Replacements in a minibinder against a CobQ/CobB/MinD/ParA domain protein

Target sequence: MIISVINKKGGVGKTPISFSLAKDLGYYLQSNDNSVIESIYPDMAKISSNPEIIENCVYDFGGFVSSGVLPILKASAAILIPTSNDYNSILRTVETIEEIQPLNENLFIVVTKTEKESDFETVKSAINQHFDNLEFFELRLSKAFKNTIETGLSLTELYHETPLSKSAYKTVYRQYKTILDLFKGE

Starting binder, 94 residues: SIKDRIFEILAEREPEDAAEEIKELIASELADYWLGAKRGLQEELAEKGEYNAETEEGIVKPKEDEFLGKLMEIAEVFNEIADAVAEILEEERS

This is the structural model for those sequences.
Amino acid sequence: MIISVINKKGGVGKTPISFSLAKDLGYYLQSNDNSVIESIYPDMAKISSNPEIIENCVYDFGGFVSSGVLPILKASAAILIPTSNDYNSILRTVETIEEIQPLNENLFIVVTKTEKESDFETVKSAINQHFDNLEFFELRLSKAFKNTIETGLSLTELYHETPLSKSAYKTVYRQYKTILDLFKGE
Amino acid sequence: SIKDRIFEILAEREPEDAAEEIKELIASELADYWLGAKRGLQEELAEKGEYNAETEEGIVKPKEDEFLGKLMEIAEVFNEIADAVAEILEEERS
């Protein structure tokens, strides 16, 4: 299966999500964005301006500038679009959806970095002013995202590392698992 | 800050939900501290030739476990405080 994680806006949590999904599924990871994925996921991750379509791969895209991005988005079984609750992130997310929807309708909006109870519904309502029938997930603000990158552990591995980790990351791991379970099948 | 986040939790949640969220917040701060302290310990022992990071050889594990144990004891104290605060707030609510 091919999974893409994309938003034109940086800082919305693309790399921690794509890395965690790839590692938890045993998938390859390709990115057109500068990051540490080749260091933390050796032999399975590649950074390239010309990503290749391969089976069982997660793609981490910072935008549409590379020529290989659109064919991969079209071939994806699912496209995850992380967005945070600031105006610029929402605007970039709307632009991203507008460009992708004609290519692939299987889109999942992932509202990241939520803090207040209303944050998720505020972002969902703002995006729903522009589109119909989108599926939304939430990921709460958590240090787990930075710690996945710093340790080279997926969100699943990080959560299970110690009893302290299980207490620390309980909510964000439960939320992430609902996303991961879309792709684990049975 | 931790203070600002705790004030928000107490303002936005029912007492029982606030207590659980505060426990998670404190555990998150302690877990982050543990990861940094673990890395610092490994680096210190590597500089002394007592730990090899490439092979993971050396006497590091018992010191890490002792430190983690102390952090978990601290977390339990904060869990008890969070529960006590929630009980007080529940009594004050009516």
């Amino acid at each position: 299966m091919i999974i893409s994680v994309i938003n034109k806006k940086g800082g919305v949590g693309k790399t921690p999500i794509s890395f965690s999904l790839a590692k938890d599924l045993g998938y390859y990871l390709q990115s057109n964005d500068n990051s540490v994925i080749e260091s933390i996921y050796p032999d399975m991750a590649k950074i390239s301006s010309n990503p290749e379509i391969i089976e069982n791969c997660v793609y981490d895209f910072g935008g549409f500038v590379s020529s290989g991005v659109l064919p991969i988005l079209k071939a994806s079984a699912a496209i995850l679009i992380p967005t945070s609750n600031d105006y610029n992130s929402i605007l970039r997310t709307v632009e991203t959806i507008e460009e992708i929807q004609p290519l692939n309708e299987n889109l999942f909006i992932v509202v990241t970095k939520t803090e207040k109870e209303s944050d998720f519904e505020t972002v969902k309502s703002a995006i729903n002013q522009h589109f119909d029938n989108l599926e939304f997930f939430e990921l709460r603000l958590s240090k787990a995202f930075k710690n996945t990158i710093e340790t080279g552990l997926s969100l699943t591995e990080l959560y299970h590392e110690t009893p302290l980790s299980k207490s620390a990351y309980k909510t964000v791991y439960r939320q992430y698992k609902t996303i991961l379970d879309l792709f684990k099948g049975e | 800050s931790i203070k600002d986040r705790i004030f928000e939790i107490l303002a936005e949640r029912e007492p029982e939900d606030a207590a659980e969220e505060i426990k998670e917040l404190i555990a998150s701060e302690l877990a982050d501290y543990w990861l940094g302290a673990k890395r610092g310990l490994q680096e210190e022992l590597a500089e002394k030739g007592e730990y090899n990071a490439e092979t993971e050889e050396g006497i590091v594990k018992p010191k890490e476990d002792e430190f983690l144990g102390k952090l978990m004891e601290i977390a339990e104290v904060f869990n008890e405080i969070a529960d006590a605060v929630a009980e007080i707030l529940e009594e004050e609510r009516s």

The target was a CobQ/CobB/MinD/ParA nucleotide binding domain-containing protein from Campylobacterales, possibly a single domain of it. The site had a largely uncharged patch at T162, P163, L164, S167 and A168, covered by binder helices 2 and 3. Helix 2 also reached the target's charged R140, K143, K146 and E161, while helix 1 and the loop after it met the target loop E115 to E117. All structures and binding effects here were computed, not measured.

Step 1 combined D4E and S28G. Binder D4 had no lasting target contact, and S28 rested against target A168. For binding, the pair was predicted to be inconsequential, so the starting design remained the incumbent. E4 made no contact and G28 only grazed target K143 and A168, suggesting that the serine side chain contributed little.

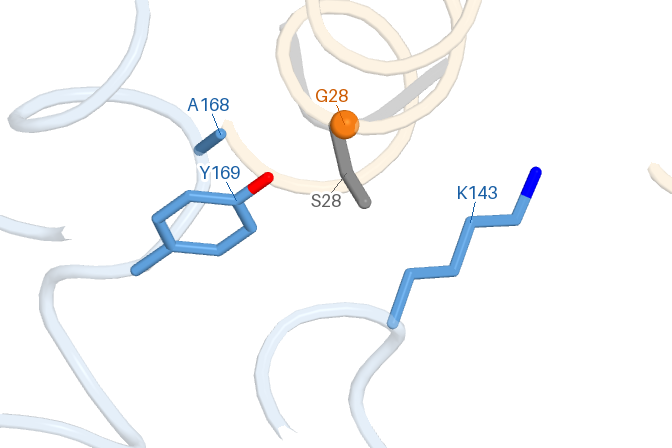
S28G beside target K143, A168 and Y169, with the old side chain gray, the new residue orange and target residues blue. Here and below, any dashes link polar atoms that lie close in one sampled model; some don't hold up in repeat predictions, and the text doesn't count them.

Step 2 paired S28G, again removing the serine against target A168, with K70E, off the interface in helix 3. This binder was expected to engage the target about as tightly as the incumbent and was not kept. G28 brushed the same two residues, and E70 found no partner, which may explain why reversing its charge mattered little.

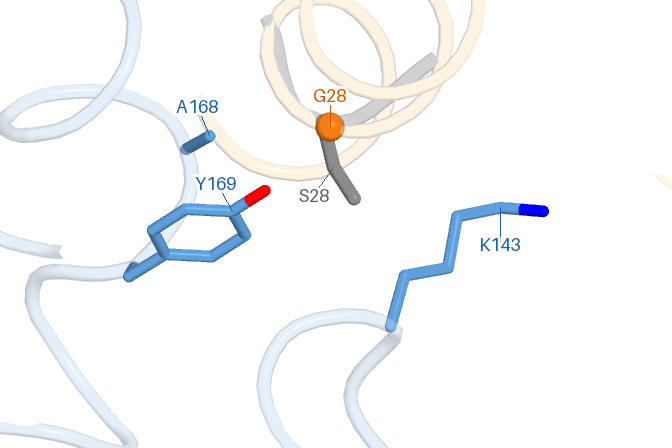
S28G with target K143, A168 and Y169.

Step 3 joined S28G to F78L, at a helix 3 position with no target contact. Against the incumbent, the prediction came out worse. G28 only skimmed target A168, and binder E24 lost its packing against target T171. Since S28G had been tolerated twice, suspicion fell on F78L, perhaps acting through the binder's internal packing, though it was not tested alone.

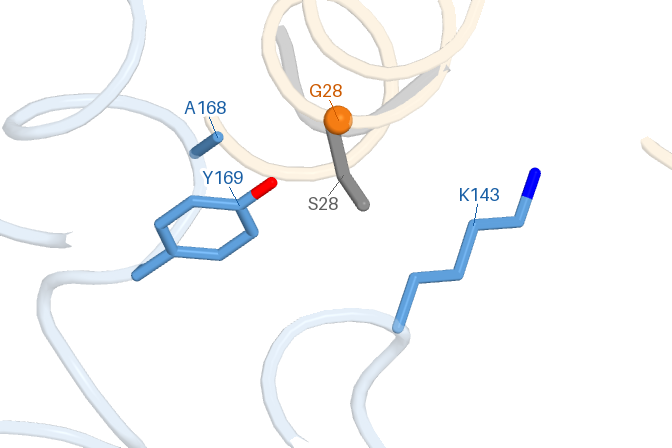
S28G near target K143, A168 and Y169.

Step 4 made E73A, A75L and F78L in helix 3. Only A75 had reached the target, lightly, at L164. The set had no appreciable effect on predicted binding and was dropped. L75 grazed target L164 and S167, and binder W34 gained packing against L164. F78L was therefore tolerable in this company, or offset by it.

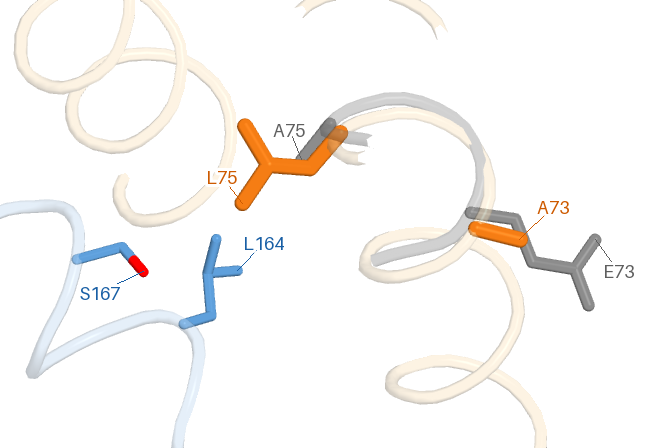
A75L and E73A with target L164 and S167.

Step 5 made E24V, L30I and L35F. Binder E24 had packed against target A168 and T171 and hydrogen-bonded to T171, including its backbone. L30 had rested on target L164, and L35 on N147 and T151. The variant was predicted to bind far less tightly than the incumbent. It could not be placed reliably, so its contacts were unknown. Valine cannot make glutamate's side-chain hydrogen bonds, and the other replacements may have fitted poorly, but the blame could not be divided.

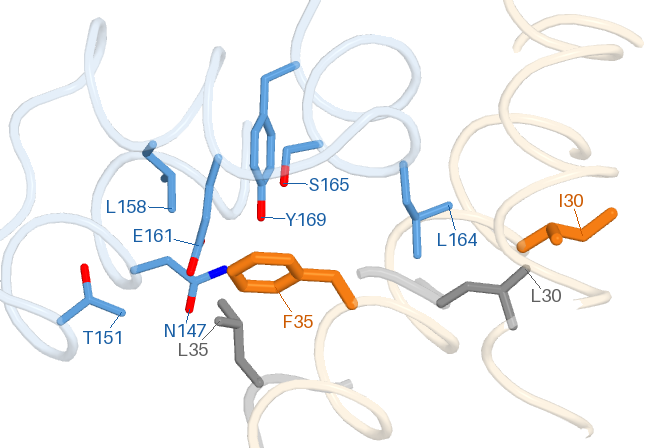
L35F and L30I laid onto the earlier design's pose, with target residues including N147, T151 and L164.

Step 6 tried I2L, away from the target, with S28G, at the serine beside target A168. Set against the incumbent, the computed result was equivalent, and nothing was carried forward. G28 again brushed target K143 and A168. Binder R13 gained a hydrogen bond to the backbone of target E115, without evident benefit.

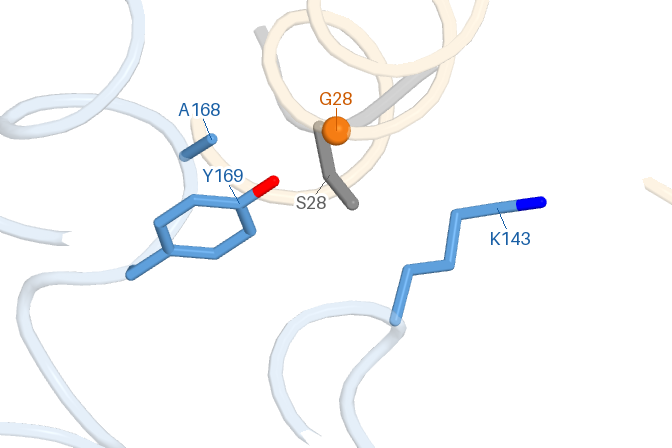
S28G alongside target K143, A168 and Y169.

Step 7 made E21W, A31V and W34S. Binder E21 had formed a salt bridge with target R140, A31 had packed against L164, and W34 against E161 and T162. For modelled binding, the set was harmful. W21 lay on target R140 and T171, V31 kept L164, and S34 lost touch with the target. Binder E24 and S28 also lost their packing, so the added bulk at 21 or 31 may have shifted helix 2.

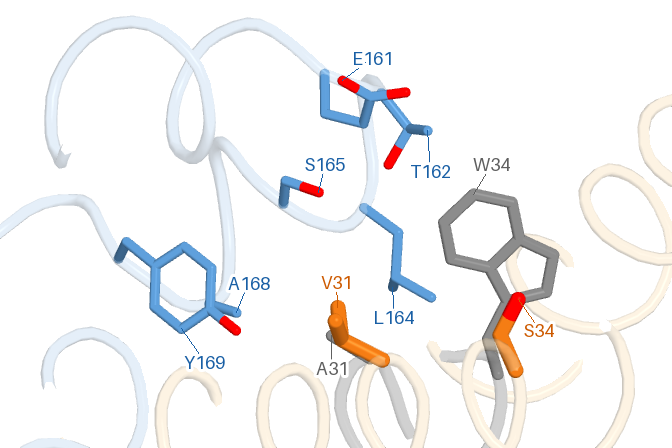
A31V and W34S with target residues including E161, T162, L164 and A168.

Step 8 made K3I, E21S and D65E, of which only E21 had held a target residue, R140. The variant was expected to bind about as tightly as the incumbent, which stayed. S21 gave up the salt bridge, while binder R13 gained a hydrogen bond to the target E115 backbone. Binder E8 no longer sat near the like charge of E115, but D17 approached target E117. The bridge appeared dispensable, at least in this combination.

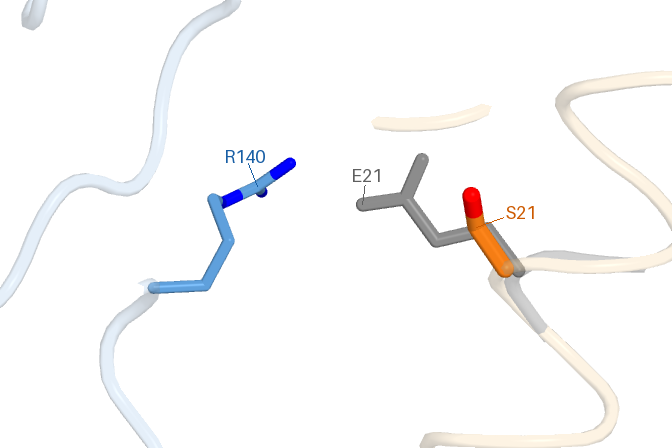
E21S with target R140.

Step 9 made L30D, W34Q and A75W. Binder L30 had packed against target L164, A75 had grazed it, and W34 had covered E161 and T162. Relative to the incumbent, the prediction was far worse. No dependable binding arrangement emerged. A carboxylate beside the nonpolar L164 was a plausible cause, as was crowding by tryptophan, but no replacement was isolated.

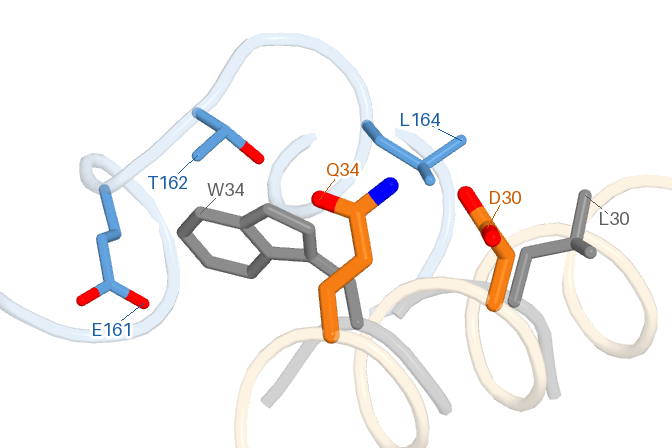
L30D and W34Q with target E161, T162 and L164.

Step 10 paired W34Y, at the ring lying on target E161 and T162, with A75L, at the edge of target L164. The pair was predicted to benefit binding and entered the incumbent. Y34 only brushed L164, and L75 brushed L164 and S167. These light contacts did not explain the gain. A75L had appeared in the neutral step 4, but with other partners, so neither replacement could take sole credit.

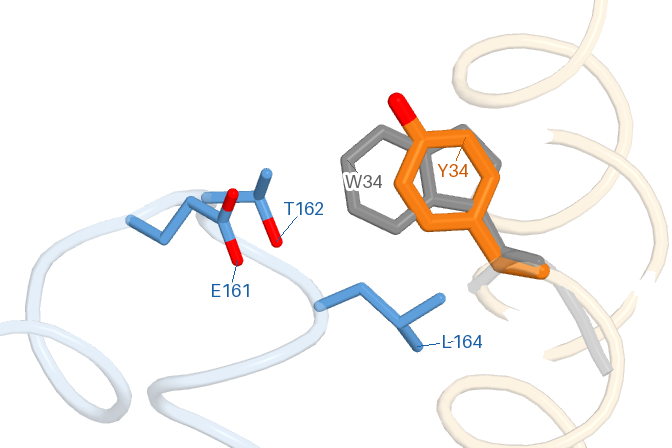
W34Y with target E161, T162 and L164.

Step 11 made R13M and L75K. Binder R13 had packed against and salt-bridged target E117, and L75 had skimmed L164 and S167. This binder was modelled as engaging the target far less tightly than the incumbent. M13 scarcely reached E117, K75 made no lasting contact, and binder R5 and E12 lost hydrogen bonds to the target loop's backbone. Losing a positive charge at an acidic loop, or adding one near a nonpolar patch, could have been responsible.

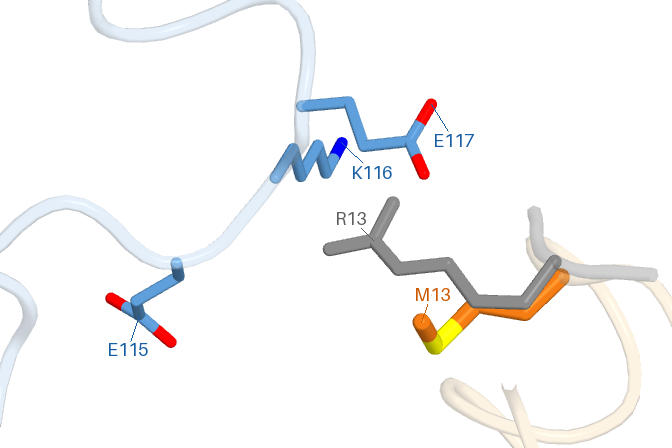
R13M with target E115, K116 and E117.

Step 12 combined S28G and Q42R. In the incumbent, S28 lightly touched target K143, A168 and Y169, and Q42 had no target contact. The computed comparison came out better, and both replacements were kept. G28 grazed K143 and A168, and R42 found no partner, so the contacts offered no explanation. S28G had never accompanied a gain before, which pointed tentatively to Q42R or to the changed background.

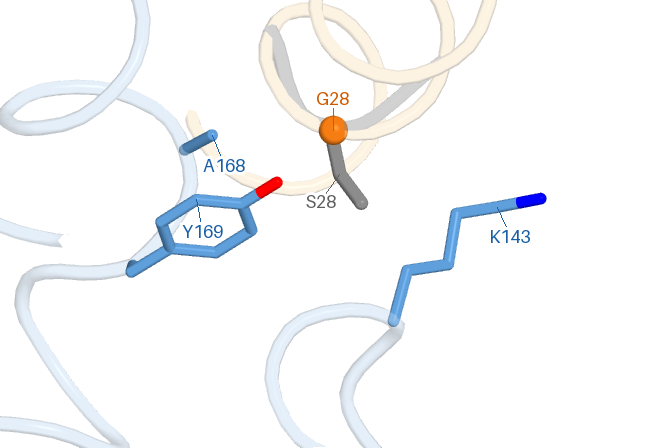
S28G next to target K143, A168 and Y169.

Step 13 made Y33V, A53E and E90K, all at positions without steady target contact. For predicted binding, the set was beneficial, and it was carried forward. The new residues also stayed off the target. An effect on the binder's own fold or charge distribution was possible, but the contacts showed no cause.

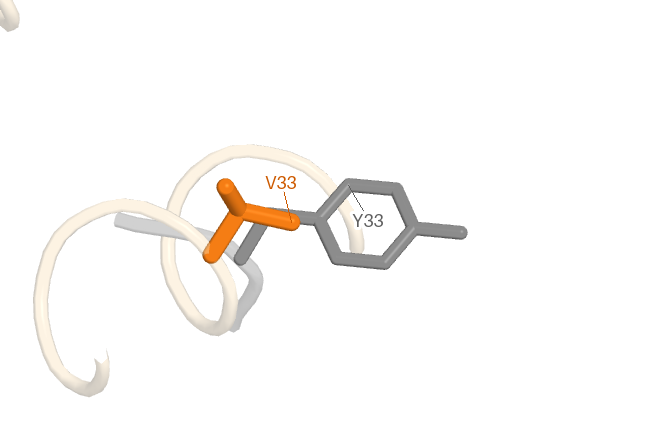
Y33V, with no target residue close enough to be drawn.

Step 14 made A27F and L71W. Binder A27 had sat against target S167 and A168, and L71 against L164. The variant was expected to hold the target far less tightly than the incumbent. F27 packed against all three and binder L75 settled onto L164, but W71 lost contact, and binder L68 and M72 lost their packing against L164. The large rings probably disturbed a close fit around that leucine.

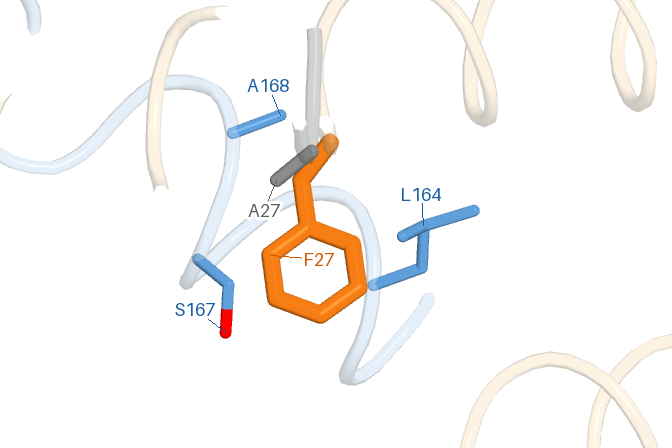
A27F with target L164, S167 and A168.

Step 15 made R13M and L35R. Binder R13 had hydrogen-bonded to the target E115 backbone and packed against E117, and L35 had rested on N147 and T151. Against the incumbent, predicted binding was far worse. M13 lost the loop. R35 gained a salt bridge to target E161 and a hydrogen bond to Y169, but binder R5 lost its bridge to E115, and binder D32 lost its bridge to K146 and its packing against K143. The new polar contacts apparently did not repay these losses, and either replacement could have been at fault.

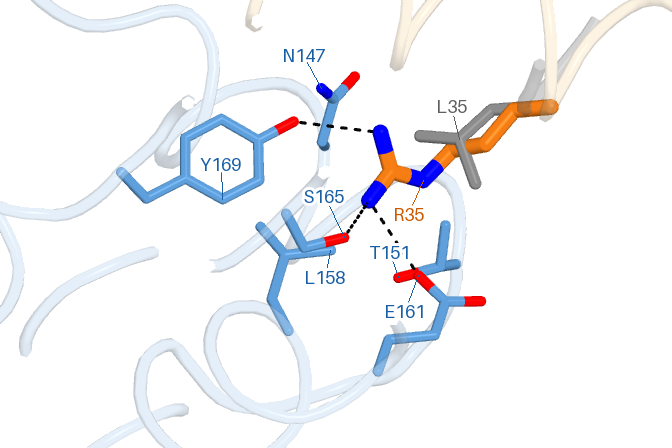
L35R with target residues including N147, T151, E161 and Y169.

The best design overall was the incumbent from step 13: SIKDRIFEILAEREPEDAAEEIKELIAGELADVYLGAKRGLREELAEKGEYNEETEEGIVKPKEDEFLGKLMEILEVFNEIADAVAEILKEERS

It carried S28G, Y33V, W34Y, Q42R, A53E, A75L and E90K. Its interface was modelled with confidence, and it was predicted to bind far better than the start.

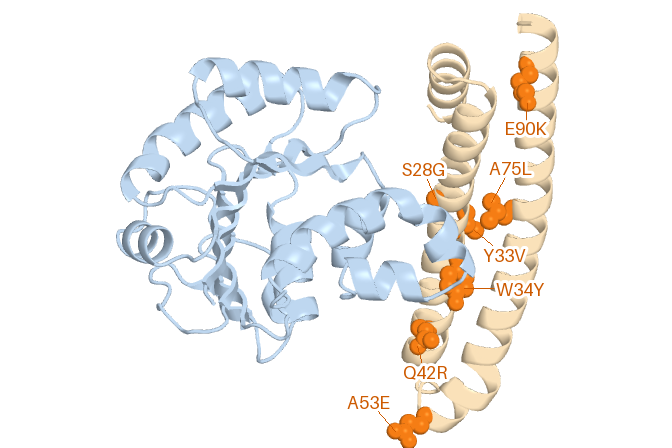
The whole final complex, with the target pale blue, the binder pale orange and side chains that differ from the start as orange spheres.

The predictions favored a close nonpolar fit around target L164, supplied by binder L30, A31, L68, L71 and M72, with a small A27 against S167 and A168 and L35 against N147 and T151. Around that core they favored keeping the polar partners: binder E24 for target T171, the acidic E29 and D32 for K143, D32 also for K146 and N147, K38 for E161, and the arginines R5 and R13 for the acidic loop. Binder E21 and S28 seemed more negotiable, and the gains came from combinations at the rim or off the interface, including tyrosine at 34 with leucine at 75. The predictions disfavored sets that put charge at 30, 35 or 75, large rings at 27, 35, 71 or 75, valine at 24 or methionine at 13, although each of these was tested only alongside other replacements.